Biochemist: How does a nanobody grip a surface where greasy helices lie beside charged side chains and a proline-rich loop? It has to cover the hydrocarbon without leaving polar groups unpartnered. The target is a ribbon-helix-helix domain-containing protein from Acetobacter.

Target: MSAHLRKRSLILSGHDTSVALEPEFWRVLEDMARQHQQPLPVLVAQMDTERPPFQSLASFLRVQTVLWLQKQPAAHPTETSA

Starting nanobody: QVQLVESGGGLVRTGGSLRLSCAASGSTLGVYTAKWYRQAPGLQREWIATIYYDGSTKYASSVEGRFTGSRENEETVYLYLNNLEPEDTAVYYCEVKVPVELRSYWGQGTQVTVSS

Structure prediction before any mutation:
């Protein structure tokens, strides 16, 4: 296992599930959870209901973090003249 | 912002077929899961099908084998209704869920009426 991966255990639809993601992705998921005022396990469980059956949860979550970052207004820097 | 329009409903005889469509404007369905529901008069809204953004599908047992969902393109999904029965008479709704927003968008519905 890569030393960069961090594993967390979650209960999803009544089942114990272990997910390994790099810390960068966990940080974004935590920010998403804060913005939605939900605990991280609750956010992940809600998003998992929309995961295609053949996509791994780790892959799904990584994709969702990228899509969320692309939509964030705070990530839009002010332009400056050259 | 997603705006949805269902279409393809109508009057059809028992044993007939229809194709419903759910079209998004202002966004693409390619990154969203689409779900189909129906509501008969006096009854609760019933989930009938899910079309995931990778094209995979799930169905309620009441329609499995008769109804087929598919993704046409990034803006449109279909629900094929085959071997229709009078009990399938309902308003059919499309819902698009956006996972990162924990939010749903709904269309206005399309009426399906199945005559004996």
């Amino acid at each position: 296992m890569s030393a960069h991966l961090r594993k967390r255990s979650l209960i999803l639809s009544g089942h114990d599930t272990s997910v390994a993601l790099e810390p960068e992705f966990w940080r974004v998921l935590e920010d998403m959870a804060r913005q939605h005022q939900q605990p991280l396990p609750v956010l992940v469980a809600q998003m998992d209901t929309e995961r295609p059956p053949f996509q791994s949860l780790a892959s799904f979550l990584r994709v969702q973090t990228v899509l969320w970052l692309q939509k964030q207004p705070a990530a839009h820097p002010t332009e400056t003249s050259a | 912002q997603v705006q949805l329009v269902e279409s393809g409903g109508g009057l059809v005889r028992t044993g007939g077929s229809l194709r419903l469509s759910c079209a998004a404007s202002g966004s693409t369905l390619g990154v969203y899961t689409a779900k189909w529901y129906r509501q008969a008069p006096g009854l609760q809204r019933e989930w009938i099908a899910t079309i995931y953004y990778d094209g995979s599908t799930k169905y309620a047992s009441s329609v499995e084998g008769r109804f087929t969902g598919s993704r046409e393109n990034e803006e449109t999904v279909y629900l094929y209704l085959n071997n229709l029965e009078p009990e399938d008479t309902a308003v059919y709704y499309c819902e698009v869920k956006v996972p990162v927003e924990l939010r749903s968008y709904w269309g206005q519905g399309t009426q399906v009426t199945v005559s004996s």

Structural biologist: The structures and binding effects here are all computed, with no experimental test. Numbering runs sequentially along each chain, not by an antibody scheme. At the start, the binder's T33 and K35 in CDR1 and K97 and P99 in CDR3 surround the target's helical E50. Its CDR2 residues Y52, Y53 and D54 meet the target loop around P52, while its V100 and L102 in CDR3 lie against the helices. Each round is compared with the incumbent, the best design so far.

Biochemist: Is the Y52G, V98I variant better, worse or the same?

Structural biologist: Worse, as predicted. Binder Y52 rests against target R51, P52 and P53, and glycine has no side chain to replace it. Binder V98 has no stable contact. The variant cannot be placed reliably, so blaming the missing ring is only an inference.

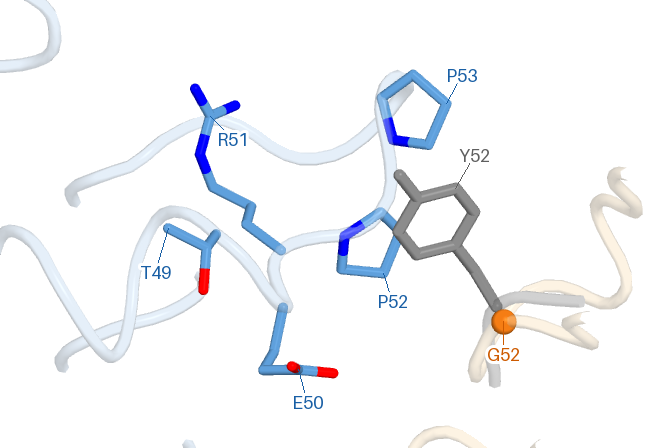
Y52G beside target E50, R51, P52 and P53, with the old side chain gray, the new one orange and target residues blue. Here and below, any dashes link polar atoms that lie close in one sampled model; the text counts only contacts that most of the models share.

Biochemist: Does Y53V with E101L improve affinity?

Structural biologist: No, predicted affinity drops. Binder Y53 contacts target P52 and F60 and hydrogen-bonds to Q55; valine is shorter and has no hydroxyl. Binder E101, in CDR3, only grazes target H36 and K71. No dependable binding mode emerges, and either substitution could be responsible.

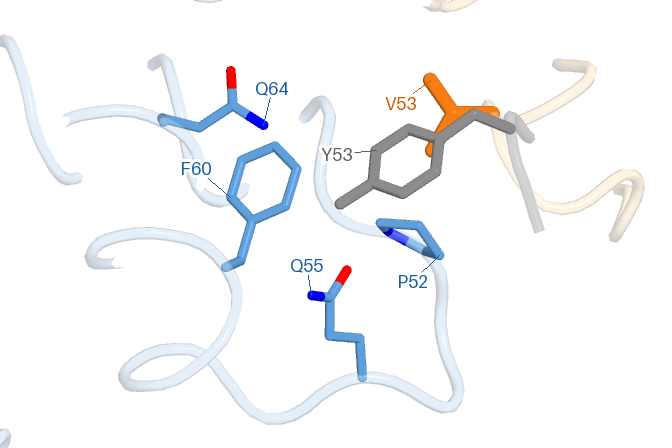
Y53V with target P52, Q55, F60 and Q64.

Biochemist: Gain, loss or no change from T33Y?

Structural biologist: A predicted loss. Binder T33 hydrogen-bonds to the backbone of target E50. With tyrosine the placement becomes uncertain, perhaps because a large ring cannot fit where a small hydroxyl-bearing side chain does.

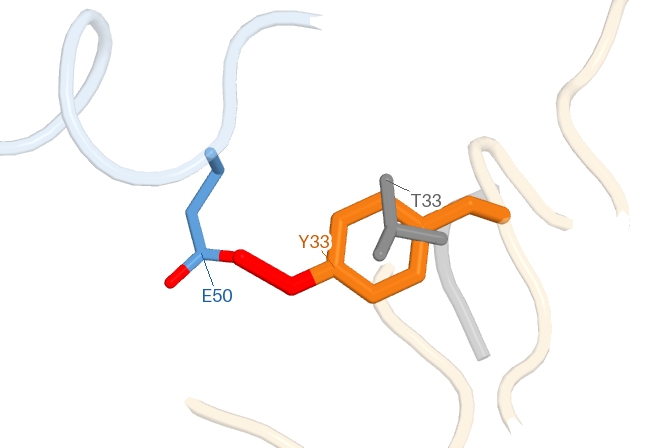
T33Y beside target E50.

Biochemist: Your call on R103K: keep, cut or indifferent?

Structural biologist: Indifferent; computed binding is about flat. Neither side chain holds a contact with the target from this CDR3 position, and the charge is conserved. The starting design remains the incumbent.

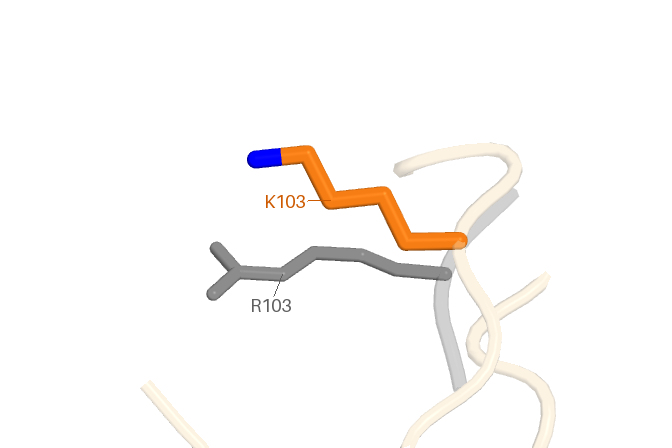
R103K, with no target residue close enough to draw.

Biochemist: Is Y52K with D54Y better, worse or the same?

Structural biologist: Predicted to be worse, with no trustworthy geometry. The original binder residues both touch target P52. Lysine trades a flat ring for a flexible cation, and tyrosine adds bulk in place of aspartate, but their effects cannot be separated.

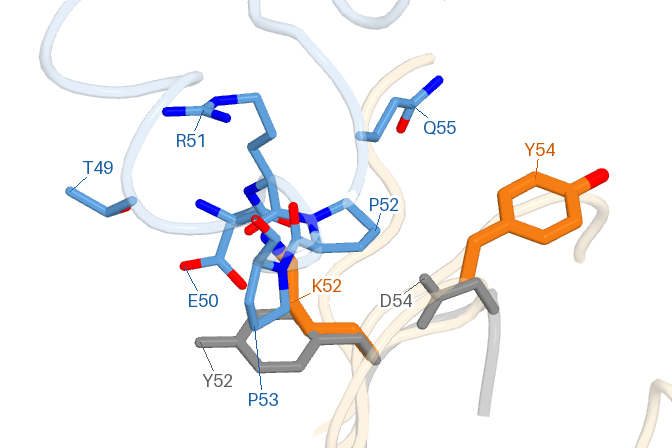
Y52K and D54Y laid onto the earlier design's pose, near target R51, P52, P53 and Q55.

Biochemist: Does Y52R alone improve affinity?

Structural biologist: No, modelled affinity falls, and again the arrangement is unresolved. This isolates binder position 52. Aromatic faces sit well against proline rings, so I infer that target P52 and P53 suit tyrosine better than a long, charged chain.

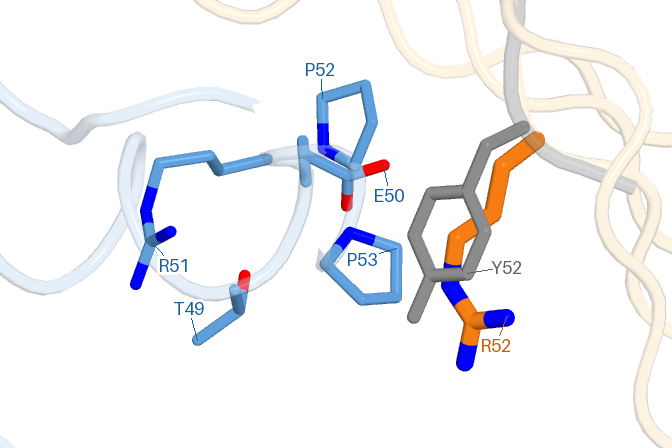
Y52R with target E50, R51, P52 and P53.

Biochemist: Gain, loss or no change from K35R with V100I?

Structural biologist: A large predicted gain, making this the incumbent. Binder R35 retains lysine's salt bridge to target E50 and adds a hydrogen bond to the T49 backbone, as guanidinium's extra donors allow. Binder I100 keeps valine's contacts with target M32, Q64 and W68 and its backbone bond to H36, and now reaches L67 and K71. Binder T33 also gains a bond to the E50 side chain. Either substitution, or both, may deserve the credit.

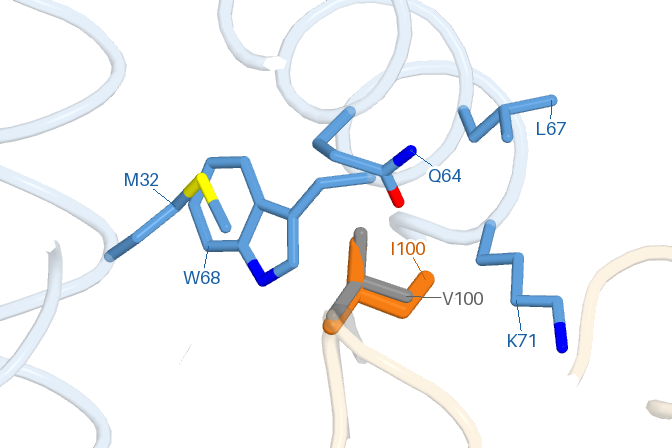
V100I among target M32, Q64, L67, W68 and K71.

Biochemist: T33Y with E101T: keep, cut or indifferent?

Structural biologist: Cut; predicted binding is far worse, and the complex is poorly defined. Binder T33 now bonds to both backbone and side chain of target E50, whereas binder E101 is peripheral. The earlier T33Y result makes tyrosine the likelier cause, without clearing E101T.

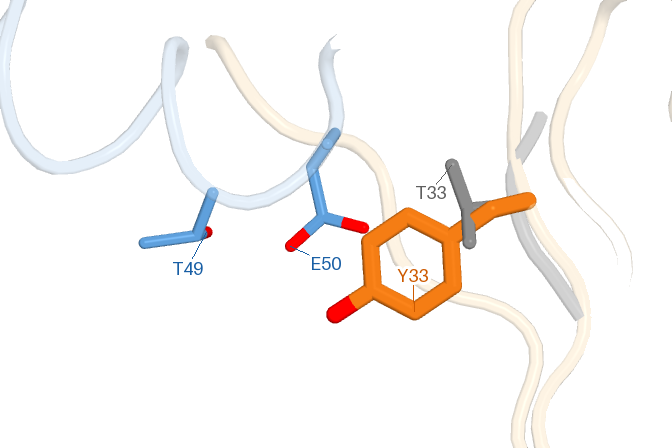
T33Y laid onto the earlier design's pose, beside target T49 and E50.

Biochemist: Is V31L with Y52Q better, worse or the same?

Structural biologist: Worse, by prediction. In CDR1, binder L31 touches target L67 as valine does. Binder Q52 keeps only P53 of tyrosine's stretch from target E50 to P53. Although binder P99 gains target M47, binder T33 loses its bonds to E50 and R35 its bond to T49. The ring may help hold that polar cluster in register.

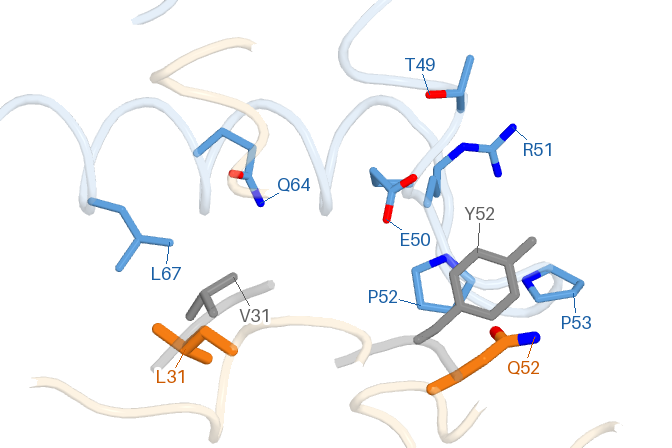
Y52Q and V31L with target E50, R51, P52, P53 and L67.

Biochemist: Does V31L with R103K improve affinity?

Structural biologist: Yes, predicted affinity improves, and both enter the incumbent. Binder L31 still meets target L67, K103 touches nothing consistently, and P99 gains target M47. Since R103K was neutral earlier, leucine's longer hydrophobic reach is the plausible source, though it is not isolated. That also points to Y52Q for the previous round's loss.

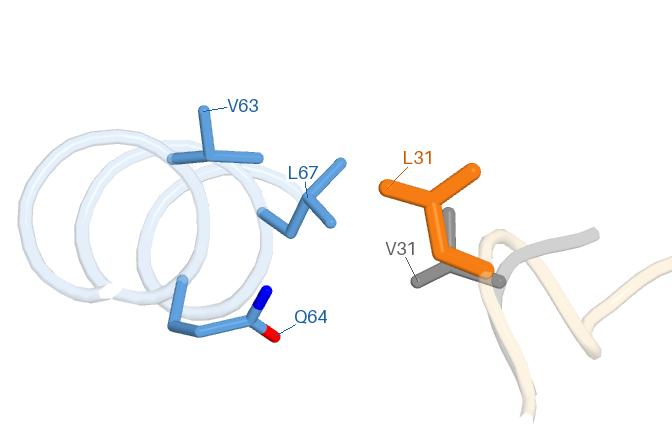
V31L near target V63, Q64 and L67.

Biochemist: Gain, loss or no change from L102D?

Structural biologist: A computed loss. Binder L102 lies against target H36, L43 and Q46; aspartate retains only Q46. Some contacts appear elsewhere, but binder T33 loses its bond to the target's E50 side chain. A carboxylate is probably a poor match for this partly hydrophobic patch.

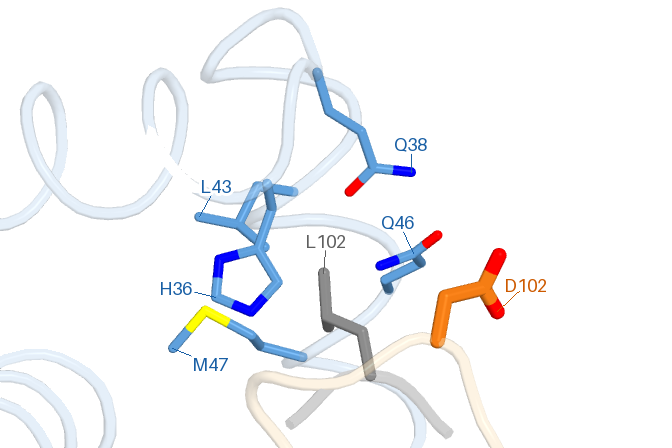
L102D with target H36, L43, Q46 and M47.

Biochemist: R35K with I100V: keep, cut or indifferent?

Structural biologist: Cut; modelled binding worsens greatly. Binder K35 keeps the salt bridge to target E50 but loses the T49 backbone bond, and V100 falls short of target L67 and K71. Binder T33 and Y52 also loosen their hold on E50. This reversal confirms the pair's predicted value without dividing it.

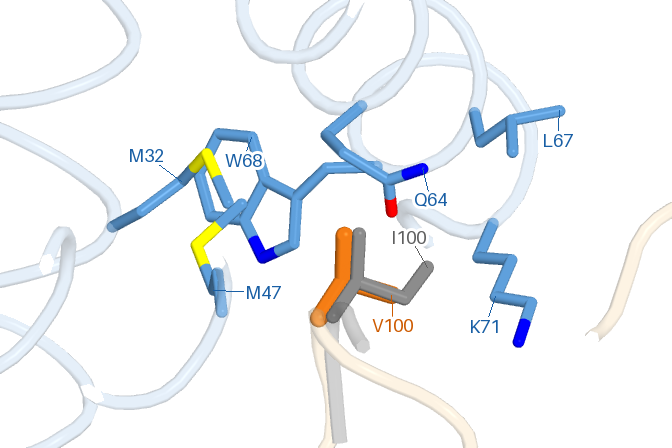
I100V among target M32, Q64, L67, W68 and K71.

Biochemist: Is D54N with L102F better, worse or the same?

Structural biologist: Expected to be worse. Binder N54 still touches target P52, and F102 adds target Q38 to leucine's contacts. Binder Y53 gains target V63 and L67, yet T33 lets go of E50 entirely. The added hydrophobic contact may come at the expense of those hydrogen bonds, though neither substitution is isolated.

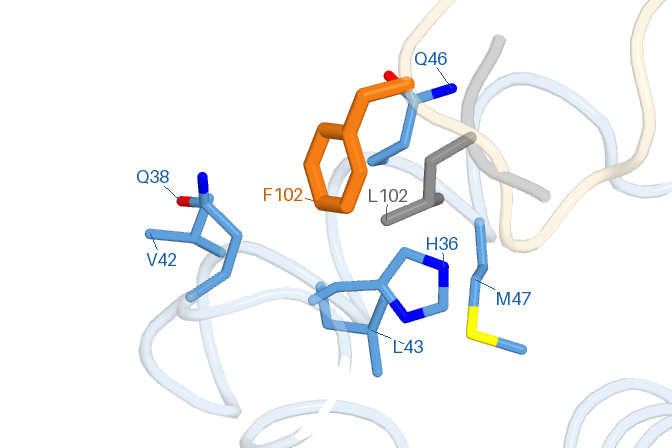
L102F with target H36, Q38, L43 and Q46.

Biochemist: Does L102Y improve affinity?

Structural biologist: No, predicted affinity drops sharply. Tyrosine keeps target Q46 but loses H36 and L43. Farther away, binder L31 leaves target L67 and T33 loses its bonds to E50. I suspect that accommodating the bulky, polar-tipped ring shifts the nanobody.

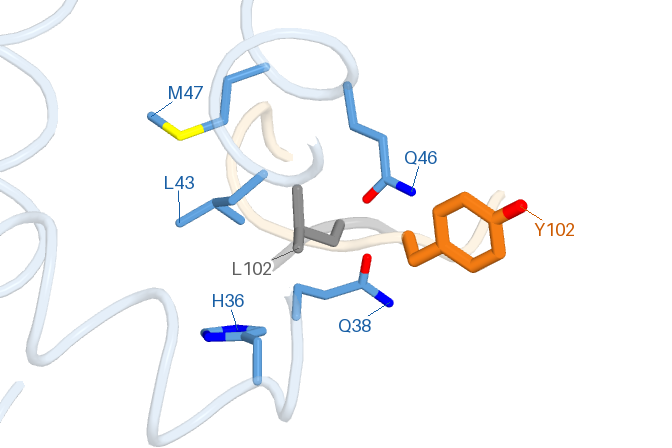
L102Y with target H36, L43, Q46 and M47.

Biochemist: Gain, loss or no change from T33S with Y53F?

Structural biologist: A large predicted loss. Binder F53 keeps target P52 and F60 but lacks the hydroxyl that bonds to Q55. Binder S33 only brushes target E50, and the K97 salt bridge to E50 disappears. Threonine's methyl may help orient its hydroxyl, but either small deletion could matter.

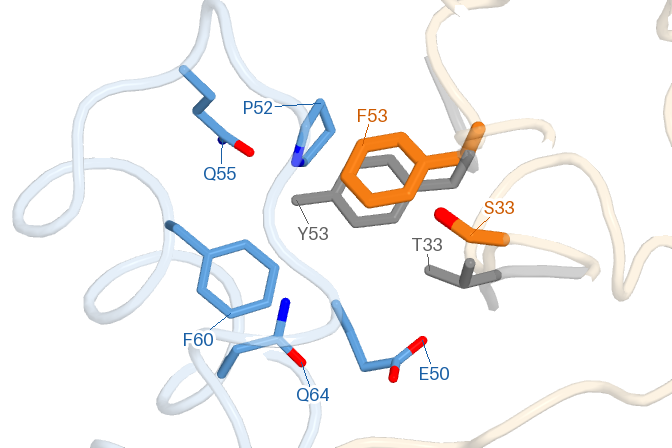
Y53F and T33S with target E50, P52, Q55 and F60.

Biochemist: Y53W with P99V: keep, cut or indifferent?

Structural biologist: Cut; computed binding worsens. Binder V99 preserves proline's contacts with target M47, E50, F60 and Q64. Binder W53 retains target P52 but loses F60 and the Q55 bond. That casts suspicion on tryptophan's shape, without proving valine harmless.

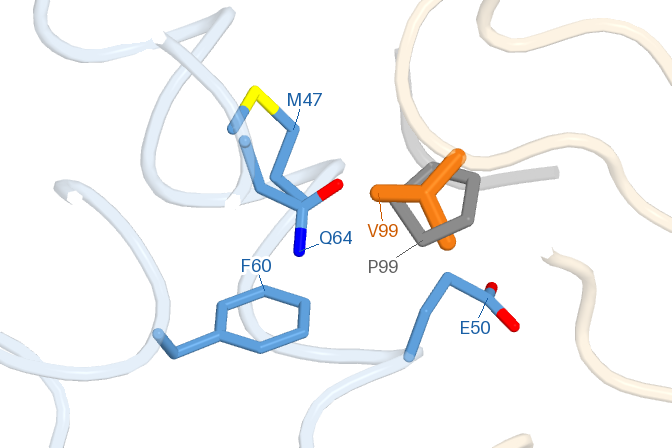
P99V with target M47, E50, F60 and Q64.

Biochemist: Is P99I better, worse or the same?

Structural biologist: Better in the prediction, so it joins the incumbent. Binder I99 keeps target E50, F60 and Q64 but not M47. Binder T33 loses its bond to the E50 backbone, and I100 loses target M32. The contacts do not explain the gain; isoleucine may fill the space better or free the loop backbone.

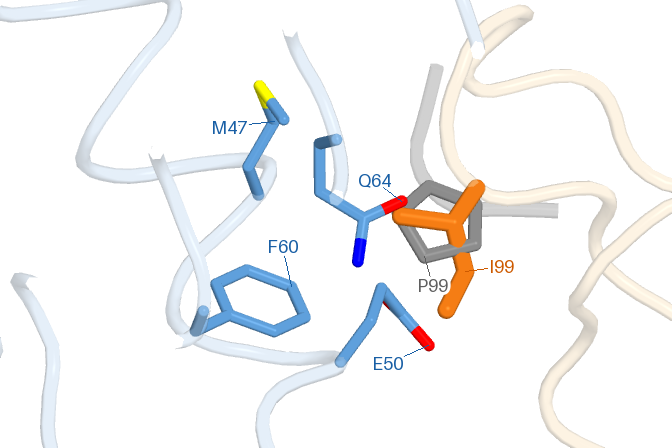
P99I with target M47, E50, F60 and Q64.

Biochemist: Does L102V improve affinity?

Structural biologist: No, predicted affinity is roughly steady, and leucine stays. In this incumbent, binder L102 touches target Q46 and M47; valine touches H36 and Q46, while binder I99 picks up M47. A smaller aliphatic side chain apparently serves about equally well.

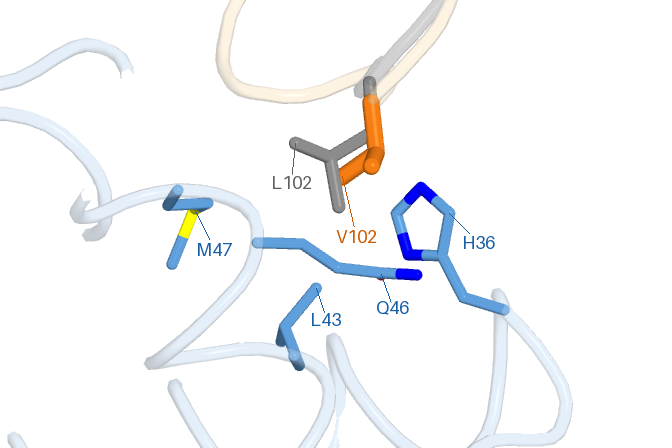
L102V with target H36, L43, Q46 and M47.

Biochemist: Gain, loss or no change from Y53L?

Structural biologist: A large computed loss. Leucine scarcely reaches target P52 and gives up F60 and the Q55 bond. Binder I100 loses target Q64, and a new backbone bond from binder S27 to target K71 does not compensate. Hydrophobicity alone seems unable to replace tyrosine's reach and hydroxyl.

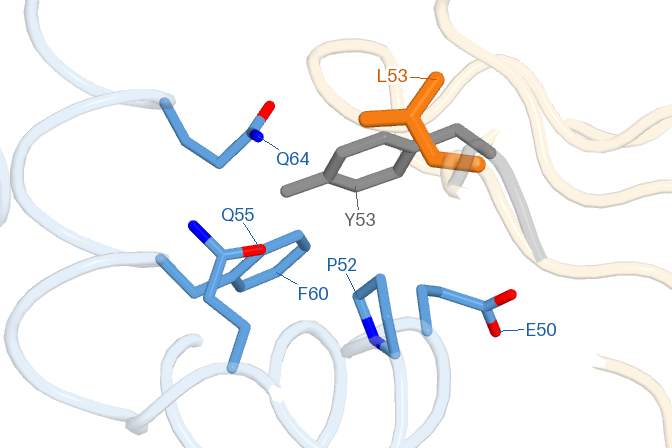
Y53L with target E50, P52, Q55 and F60.

Biochemist: Which design comes out best overall?

Structural biologist: The one carrying V31L, K35R, P99I, V100I and R103K. It is predicted to bind far better than the start, with a confidently modelled interface.

Final nanobody: QVQLVESGGGLVRTGGSLRLSCAASGSTLGLYTARWYRQAPGLQREWIATIYYDGSTKYASSVEGRFTGSRENEETVYLYLNNLEPEDTAVYYCEVKVIIELKSYWGQGTQVTVSS

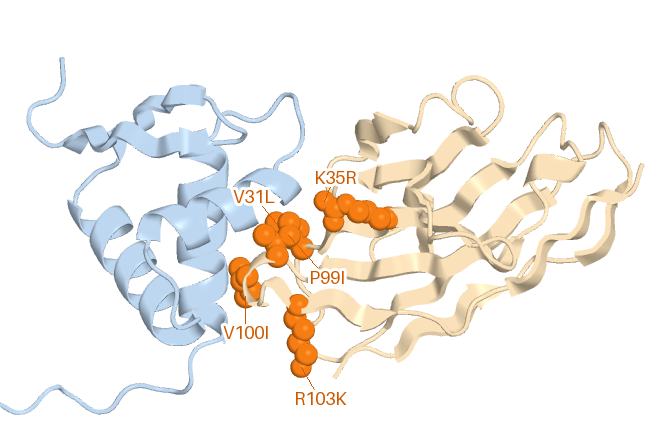
The final complex, with the target pale blue, the binder pale orange and side chains that differ from the start as orange spheres.

Biochemist: So what does this target want from a binder?

Structural biologist: The predictions favor a polar cluster around target E50: binder T33 for hydrogen bonding, K97 for a salt bridge, and R35 for both a salt bridge and a bond to the target's T49 backbone. At the target's proline-rich loop they favor tyrosines at binder 52 and 53, the latter also reaching target F60 and Q55.

Against the helices they favor aliphatic side chains: binder L31 at target L67, I99 at F60 and Q64, I100 at L67 and W68, and leucine or valine at binder 102, beside target Q46. The support for R35, I100 and L31 comes from paired substitutions, and binder 103 appears to accept either arginine or lysine.

They argue against replacing either of those tyrosines, putting a bulky ring at binder 33, or placing a carboxylate or aromatic ring at binder 102. Extra contacts are no guarantee of stronger predicted binding, particularly when the hold on target E50 loosens.